The target was the Cu-Zn superoxide dismutase of Photobacterium leiognathi, an enzyme that converts superoxide to oxygen and hydrogen peroxide.

Target sequence: QDLTVKMTDLQTGKPVGTIELSQNKYGVVFTPELADLTPGMHGFHIHQNGSCASSEKDGKVVLGGAAGGHYDPEHTNKHGFPWTDDNHKGDLPALFVSANGLATNPVLAPRLTLKELKGHAIMIHAGGDNHSDMPKALGGGGARVACGVIQ

The starting design was a helical minibinder of 66 residues: MSEEERNFAILINQIFQMLAQLPDDEQIKEFKKMIKNFSKDDQDYALELLYKALKAAKEQREALAQ

Predicted starting complex, target first:
């Protein structure tokens, strides 16, 4: 059965829309209906913990830090493509945001099932994603800017 | 367009967005990894559509170069 995830801007606390998750024979399709995001490509990942709350690192607040790292049930400790096996299972195709701040283009994650995603979080990052840990870790996405819990 | 055709179009667009800089044989290699858990019939169908799309793109590039 399809799931709908409410997404919130982590800086402002305001809603930015929804992402519909649906299962098909190719994997899980993520269909965004989001607004008020910065234009460009954004890192887009499933995170381990089902929380979008802040955490602390070295005395500094980390927005969305309670979500933990990328969903990685096989403990690969690597970032990569959505379809390769030796990297986080939560590695999704990057999310496109249009010049008007809208994200409506669906992406597909071929290694996921809808059932396994309940209890985790969806995270949109400030930067893009080159699907590698080089030159920057975790595809270069950096700071967490929007988040929603998959219930 | 059928739901299957729409979902396949999503897969193809992901290849073009993420792998477009690679030669066709490298794109095929990564696409095969993406579909490896599909049934054999679904893999054969997906690969046939991919080969048709890559052939069409190559012909367009060659036509524009002339």

The site on the target combined strand residues N24, V29, V107 and L108 with loop residues K25, Y26, F81, W83, T84, P93, P106 and P110. All structures and effects on binding described here were computed by a structure prediction model, and none was measured. Each mutant was compared with the parent, meaning the best design up to that point.

## Mutant 1: M34Y/F38L

M34Y/F38L changed the binder's second helix and the loop after it. The starting design could not be placed reliably on the target, so neither old residue had assignable contacts. Predicted binding was improved, and this mutant became the parent. Y34 lay against target W83 and T84, and L38 against target Y26. Aromatic and aliphatic packing on those rings plausibly helped, though neither change was tested alone.

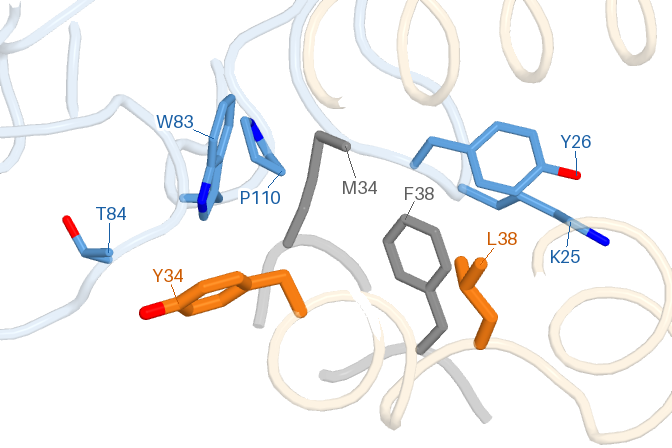
M34Y/F38L near target Y26, W83 and T84, with old side chains in gray, new ones in orange and target residues in blue. Only one of the repeated predictions is pictured each time, with dashes for its possible hydrogen bonds; the text counts only contacts that most of the models share.

## Mutant 2: E4M/N7Y/Y34K

E4M/N7Y/Y34K altered the first two helices. In the first, E4 had touched target K25 and Y26, forming a salt bridge with the lysine, and N7 had met N24 and Y26. Y34 had rested on target W83 and T84. The modelled interaction got much weaker, and the parent was kept. No reliable pose remained, perhaps because a charge pair and aromatic packing were removed together.

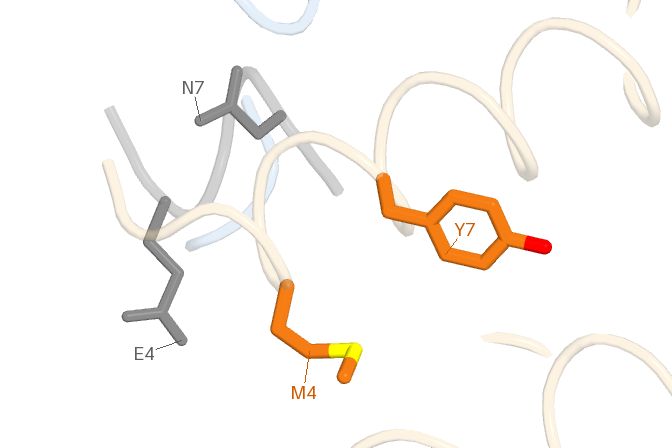
N7Y and E4M, with the old binder superimposed on the new pose.

## Mutant 3: E4W/N7T

E4W/N7T again replaced the residues facing target N24, K25 and Y26, this time leaving binder Y34 alone. The mutant underperformed in silico and was dropped. Its placement was uncertain. Losing the acid beside target K25 was one possible cause, but the threonine could also have contributed.

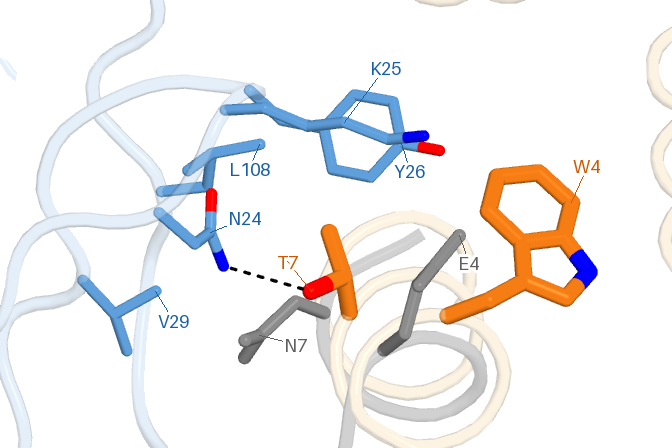
E4W/N7T beside target N24, K25, Y26, V29 and L108.

## Mutant 4: L11W/Q14W

L11W/Q14W changed the middle of the first helix. L11 had sat among target Y26, L108 and P110, while Q14 had touched P93 and L108 and hydrogen-bonded to the L108 backbone. Predicted binding was essentially unchanged, so the parent stayed. The binder adopted another pose, in which neither tryptophan held a consistent contact. The large rings probably did not fit the original arrangement.

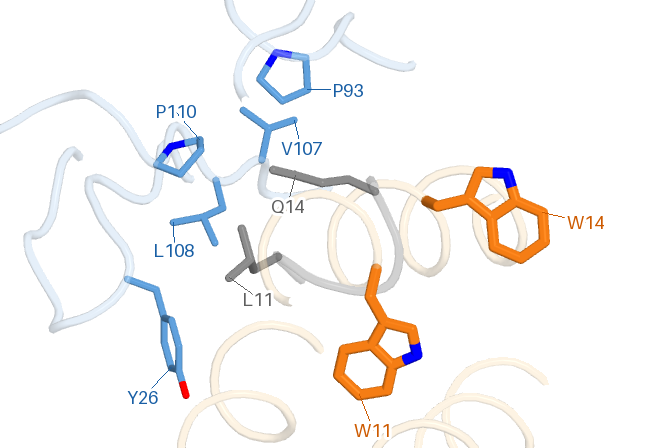
L11W/Q14W with target Y26, P93, V107, L108 and P110.

## Mutant 5: N7L/Y34M/L38F

N7L/Y34M/L38F replaced the asparagine near target N24 and Y26, and restored the starting residues at the positions facing W83, T84 and Y26. The modelled interaction was about as strong as before, and the changes were not adopted.

In a shifted pose, L7 and F38 touched target Y26, and M34 touched W83. Binder R6 gained a salt bridge to target E20, a hydrogen bond to S22 and packing on V29, while binder E4 and F8 let go of K25 and Y26, respectively. Y34 and L38 thus appeared dispensable when position 7 was leucine.

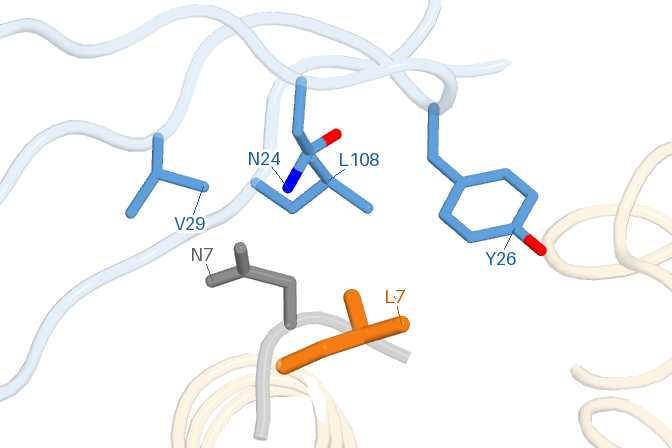
N7L with target N24, Y26, V29 and L108.

## Mutant 6: F8W

F8W enlarged a first-helix ring that had leaned on target Y26. This single change was predicted to diminish binding sharply and was rejected. The binder no longer had a well-defined position, which suggested that the space beside Y26 could accommodate a phenyl ring but not the bulkier indole.

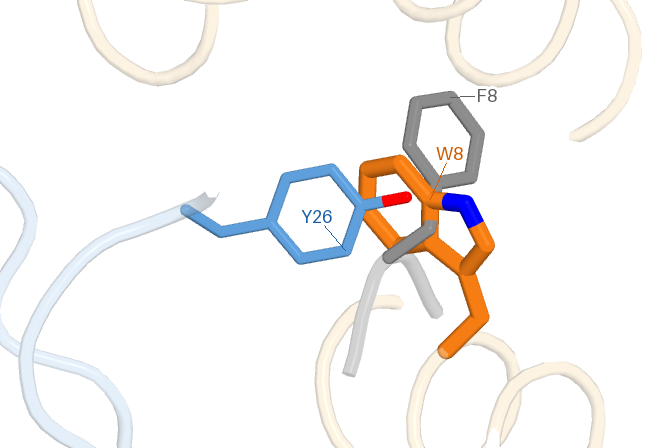
F8W next to target Y26.

## Mutant 7: E4D/Y45Q/L54I

E4D/Y45Q/L54I shortened the acid that had paired with target K25 and touched Y26, and changed two third-helix residues with no persistent target contact. The mutant outperformed the parent in silico and replaced it. D4 still touched K25, though without the salt bridge or the Y26 contact, and Q45 and I54 stayed off the interface. These contacts did not explain the gain, and no single change could be credited.

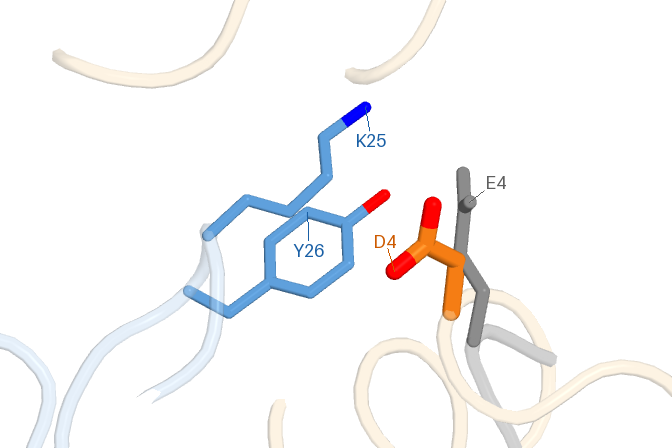
E4D beside target K25 and Y26.

## Mutant 8: L49M

L49M changed a third-helix residue that had not engaged the target. Predicted binding was probably reduced, and the leucine was retained. M49 made no lasting contact either, but binder L11 and D42 lost target Y26 while I10 gained L108. Altered packing within the binder may have been passed on to the interface.

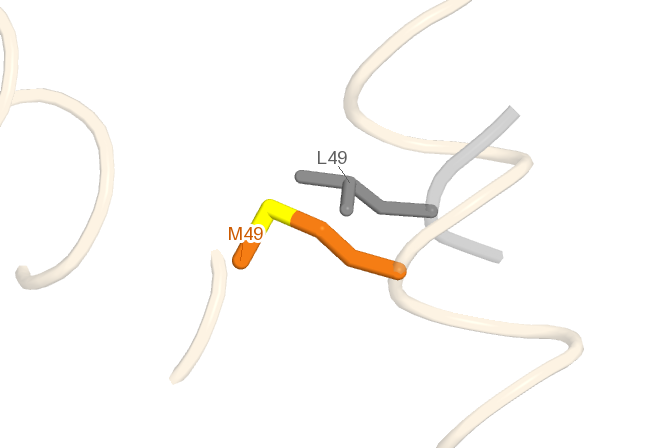
L49M, with no target residue close enough to be drawn.

## Mutant 9: N7F/F8M/I15L

N7F/F8M/I15L ran along the first helix, where the old residues had contacted target N24, Y26 and W83, respectively. The modelled interaction became far weaker, leaving the parent in place. No dependable pose emerged. Reshaping so much of the helix face may have spoiled its fit, though the responsible change could not be singled out.

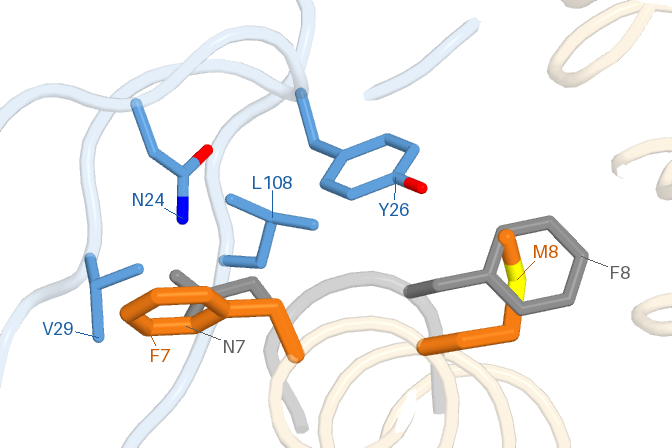
N7F and F8M with target N24, Y26, V29 and L108.

## Mutant 10: D4L

D4L exchanged the aspartate against target K25 for a hydrophobic residue of similar shape. It was expected to hurt binding badly and was not kept. Yet L4 touched both K25 and Y26, and binder N7 gained target V29. Since glutamate and aspartate had both served here, negative charge near the lysine likely mattered more than added packing. An acid near the start of a helix can also stabilize the helix itself.

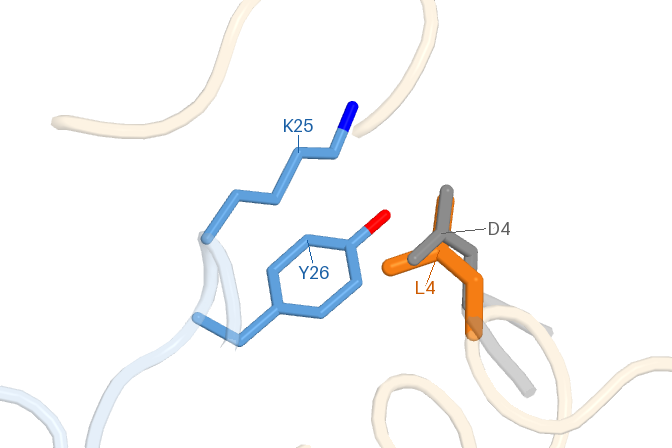
D4L beside target K25 and Y26.

## Mutant 11: N7I/Q14W/I15K

In the parent of N7I/Q14W/I15K, N7 had touched target N24 and I15 had touched W83. Q14 had lain among target W83, P93 and L108, bonded to the L108 backbone. Predicted binding was greatly reduced, and the mutant was discarded. It could not be placed with confidence, plausibly because it lost that hydrogen bond and put a charge at a hydrophobic contact.

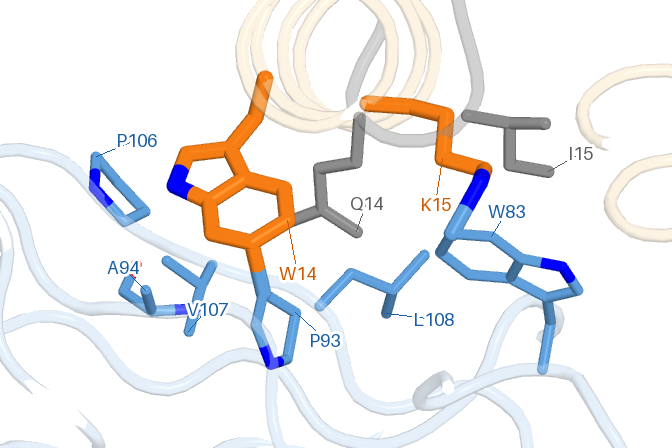
Q14W and I15K with target W83, P93, A94, P106, V107 and L108.

## Mutant 12: Y34E/L49M

Y34E/L49M put an acid in place of the ring on target W83 and T84, and repeated the change at noncontacting L49. The pair underperformed in silico, so the parent stood. The binder took a different pose, with E34 off the interface and M49 on target V29. Glutamate was probably a poor partner for the tryptophan, although L49M may have shared the blame.

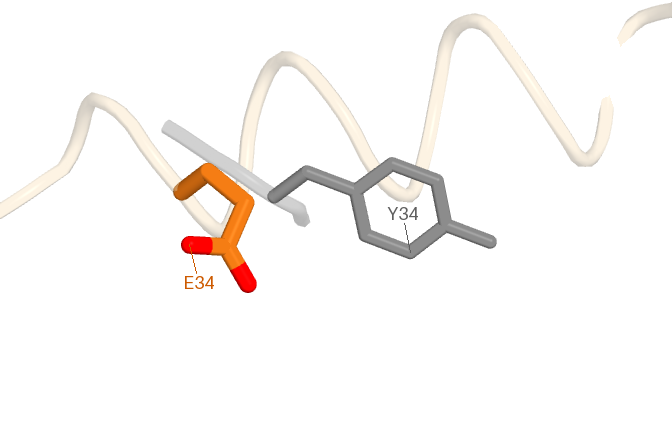
Y34E, with the old binder superimposed on the new pose.

## Mutant 13: Q14R

Q14R changed only the glutamine that had touched target W83, P93 and L108 and bonded to the L108 backbone. The modelled interaction got weaker, and glutamine was kept. The binder settled differently, leaving R14 without a stable partner. Arginine can donate hydrogen bonds too, but it was presumably too long or too highly charged for this largely nonpolar spot.

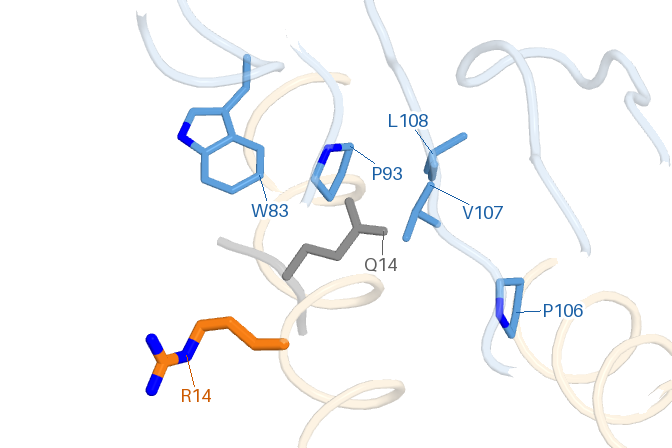
Q14R with target W83, P93, P106, V107 and L108.

## Mutant 14: M18A

M18A trimmed a first-helix methionine that had reached target F81, W83 and H131. The change was predicted to boost binding and was carried forward. A18 kept F81 and W83 but no longer reached H131. A methyl group may have let the helix sit more comfortably against the rings, with no flexible side chain to immobilize.

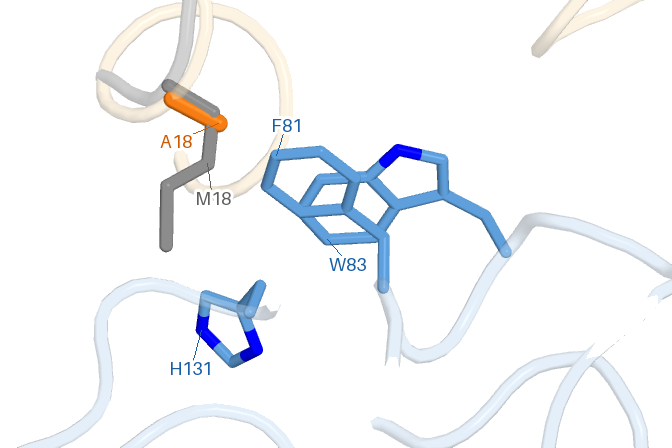
M18A with target F81, W83 and H131.

## Mutant 15: D4K/Q27L/Y34M

D4K/Q27L/Y34M reversed the charge beside target K25, changed a second-helix glutamine outside the interface, and removed the ring on target W83 and T84. The mutant fell far below the parent in silico and was set aside. No convincing pose was found. Repulsion between binder K4 and target K25 would fit the earlier results at this position, but it was not tested alone.

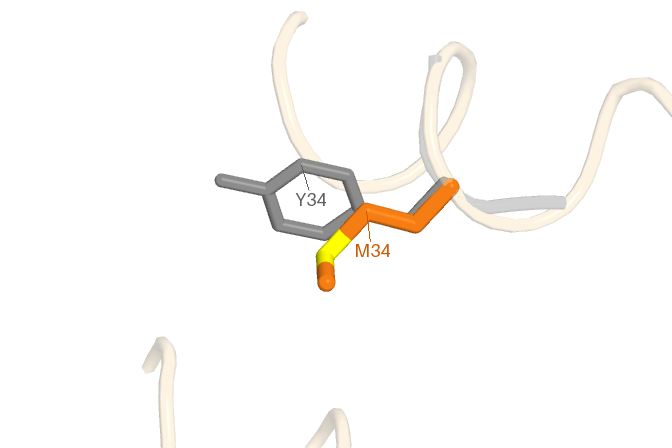
Y34M, with the old binder superimposed on the new pose.

## Mutant 16: I10L/Q14Y/I15L

I10L/Q14Y/I15L changed the center of the first helix. I10 had lain on target P106 and V107, Q14 on W83, P93 and L108, and I15 on W83. Predicted binding was reduced, and the parent was retained.

L10 now met target V29, P106 and L108, and L15 kept W83. Y14 touched target P82, W83, P93 and H131, hydrogen-bonding to H131 and the A94 backbone. However, the bond to the L108 backbone was gone, and binder D4 and N7 lost target K25 and L108, respectively. The new contacts apparently did not make up for those lost.

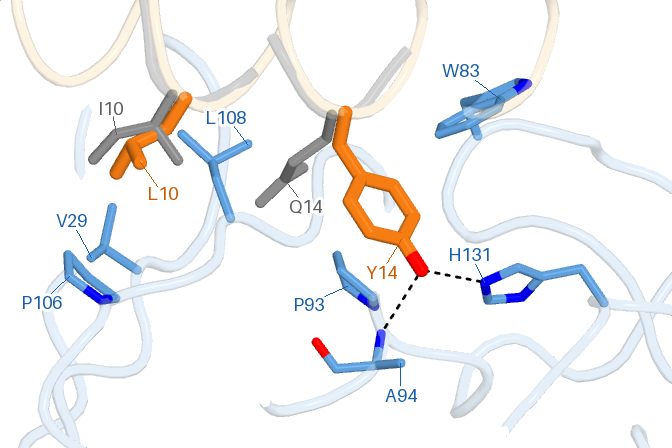
Q14Y and I10L with target V29, W83, P93, A94, P106, L108 and H131.

## The final design

The best design was mutant 14, which carried E4D/M18A/M34Y/F38L/Y45Q/L54I relative to the start. Its predicted binding was greatly improved over the starting design, and its interface was modelled with moderate confidence.

Final sequence: MSEDERNFAILINQIFQALAQLPDDEQIKEFKKYIKNLSKDDQDQALELLYKAIKAAKEQREALAQ

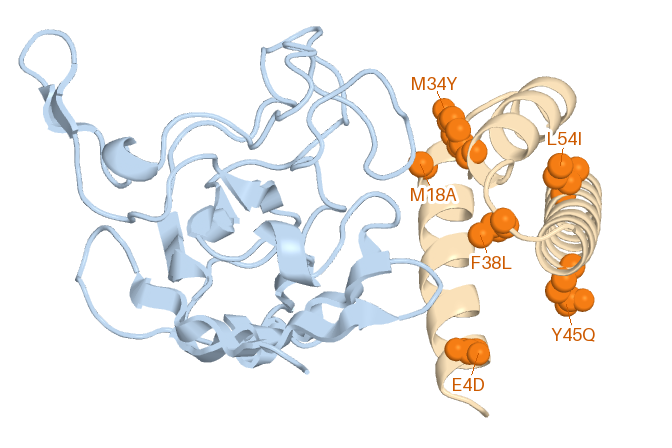
The final complex, with the target in pale blue, the binder in pale orange and side chains that differ from the start as orange spheres.

## What this target wants from a binder

The predictions favored a mostly hydrophobic helix face running from target Y26 across L108 to W83. Binder F8 and L11 met Y26, supported by L38 and a hydrogen bond from D42. Binder N7, I10 and L11 together covered target N24, P106, V107, L108 and P110. Binder I15, A18 and Y34 gathered around target W83, where alanine was preferred to methionine at position 18. Tyrosine suited position 34, methionine was tolerated in one combination, and charged residues there appeared only in mutants that underperformed.

Two polar features were also favored: an acid at binder position 4 near target K25, and glutamine at position 14 bonded to the target L108 backbone. The predictions argued against removing that acid, enlarging F8 to tryptophan, or putting a bulkier residue at position 14, which never came with a gain. Overall, they favored side chains of suitable size and charge over those that merely touched more of the target.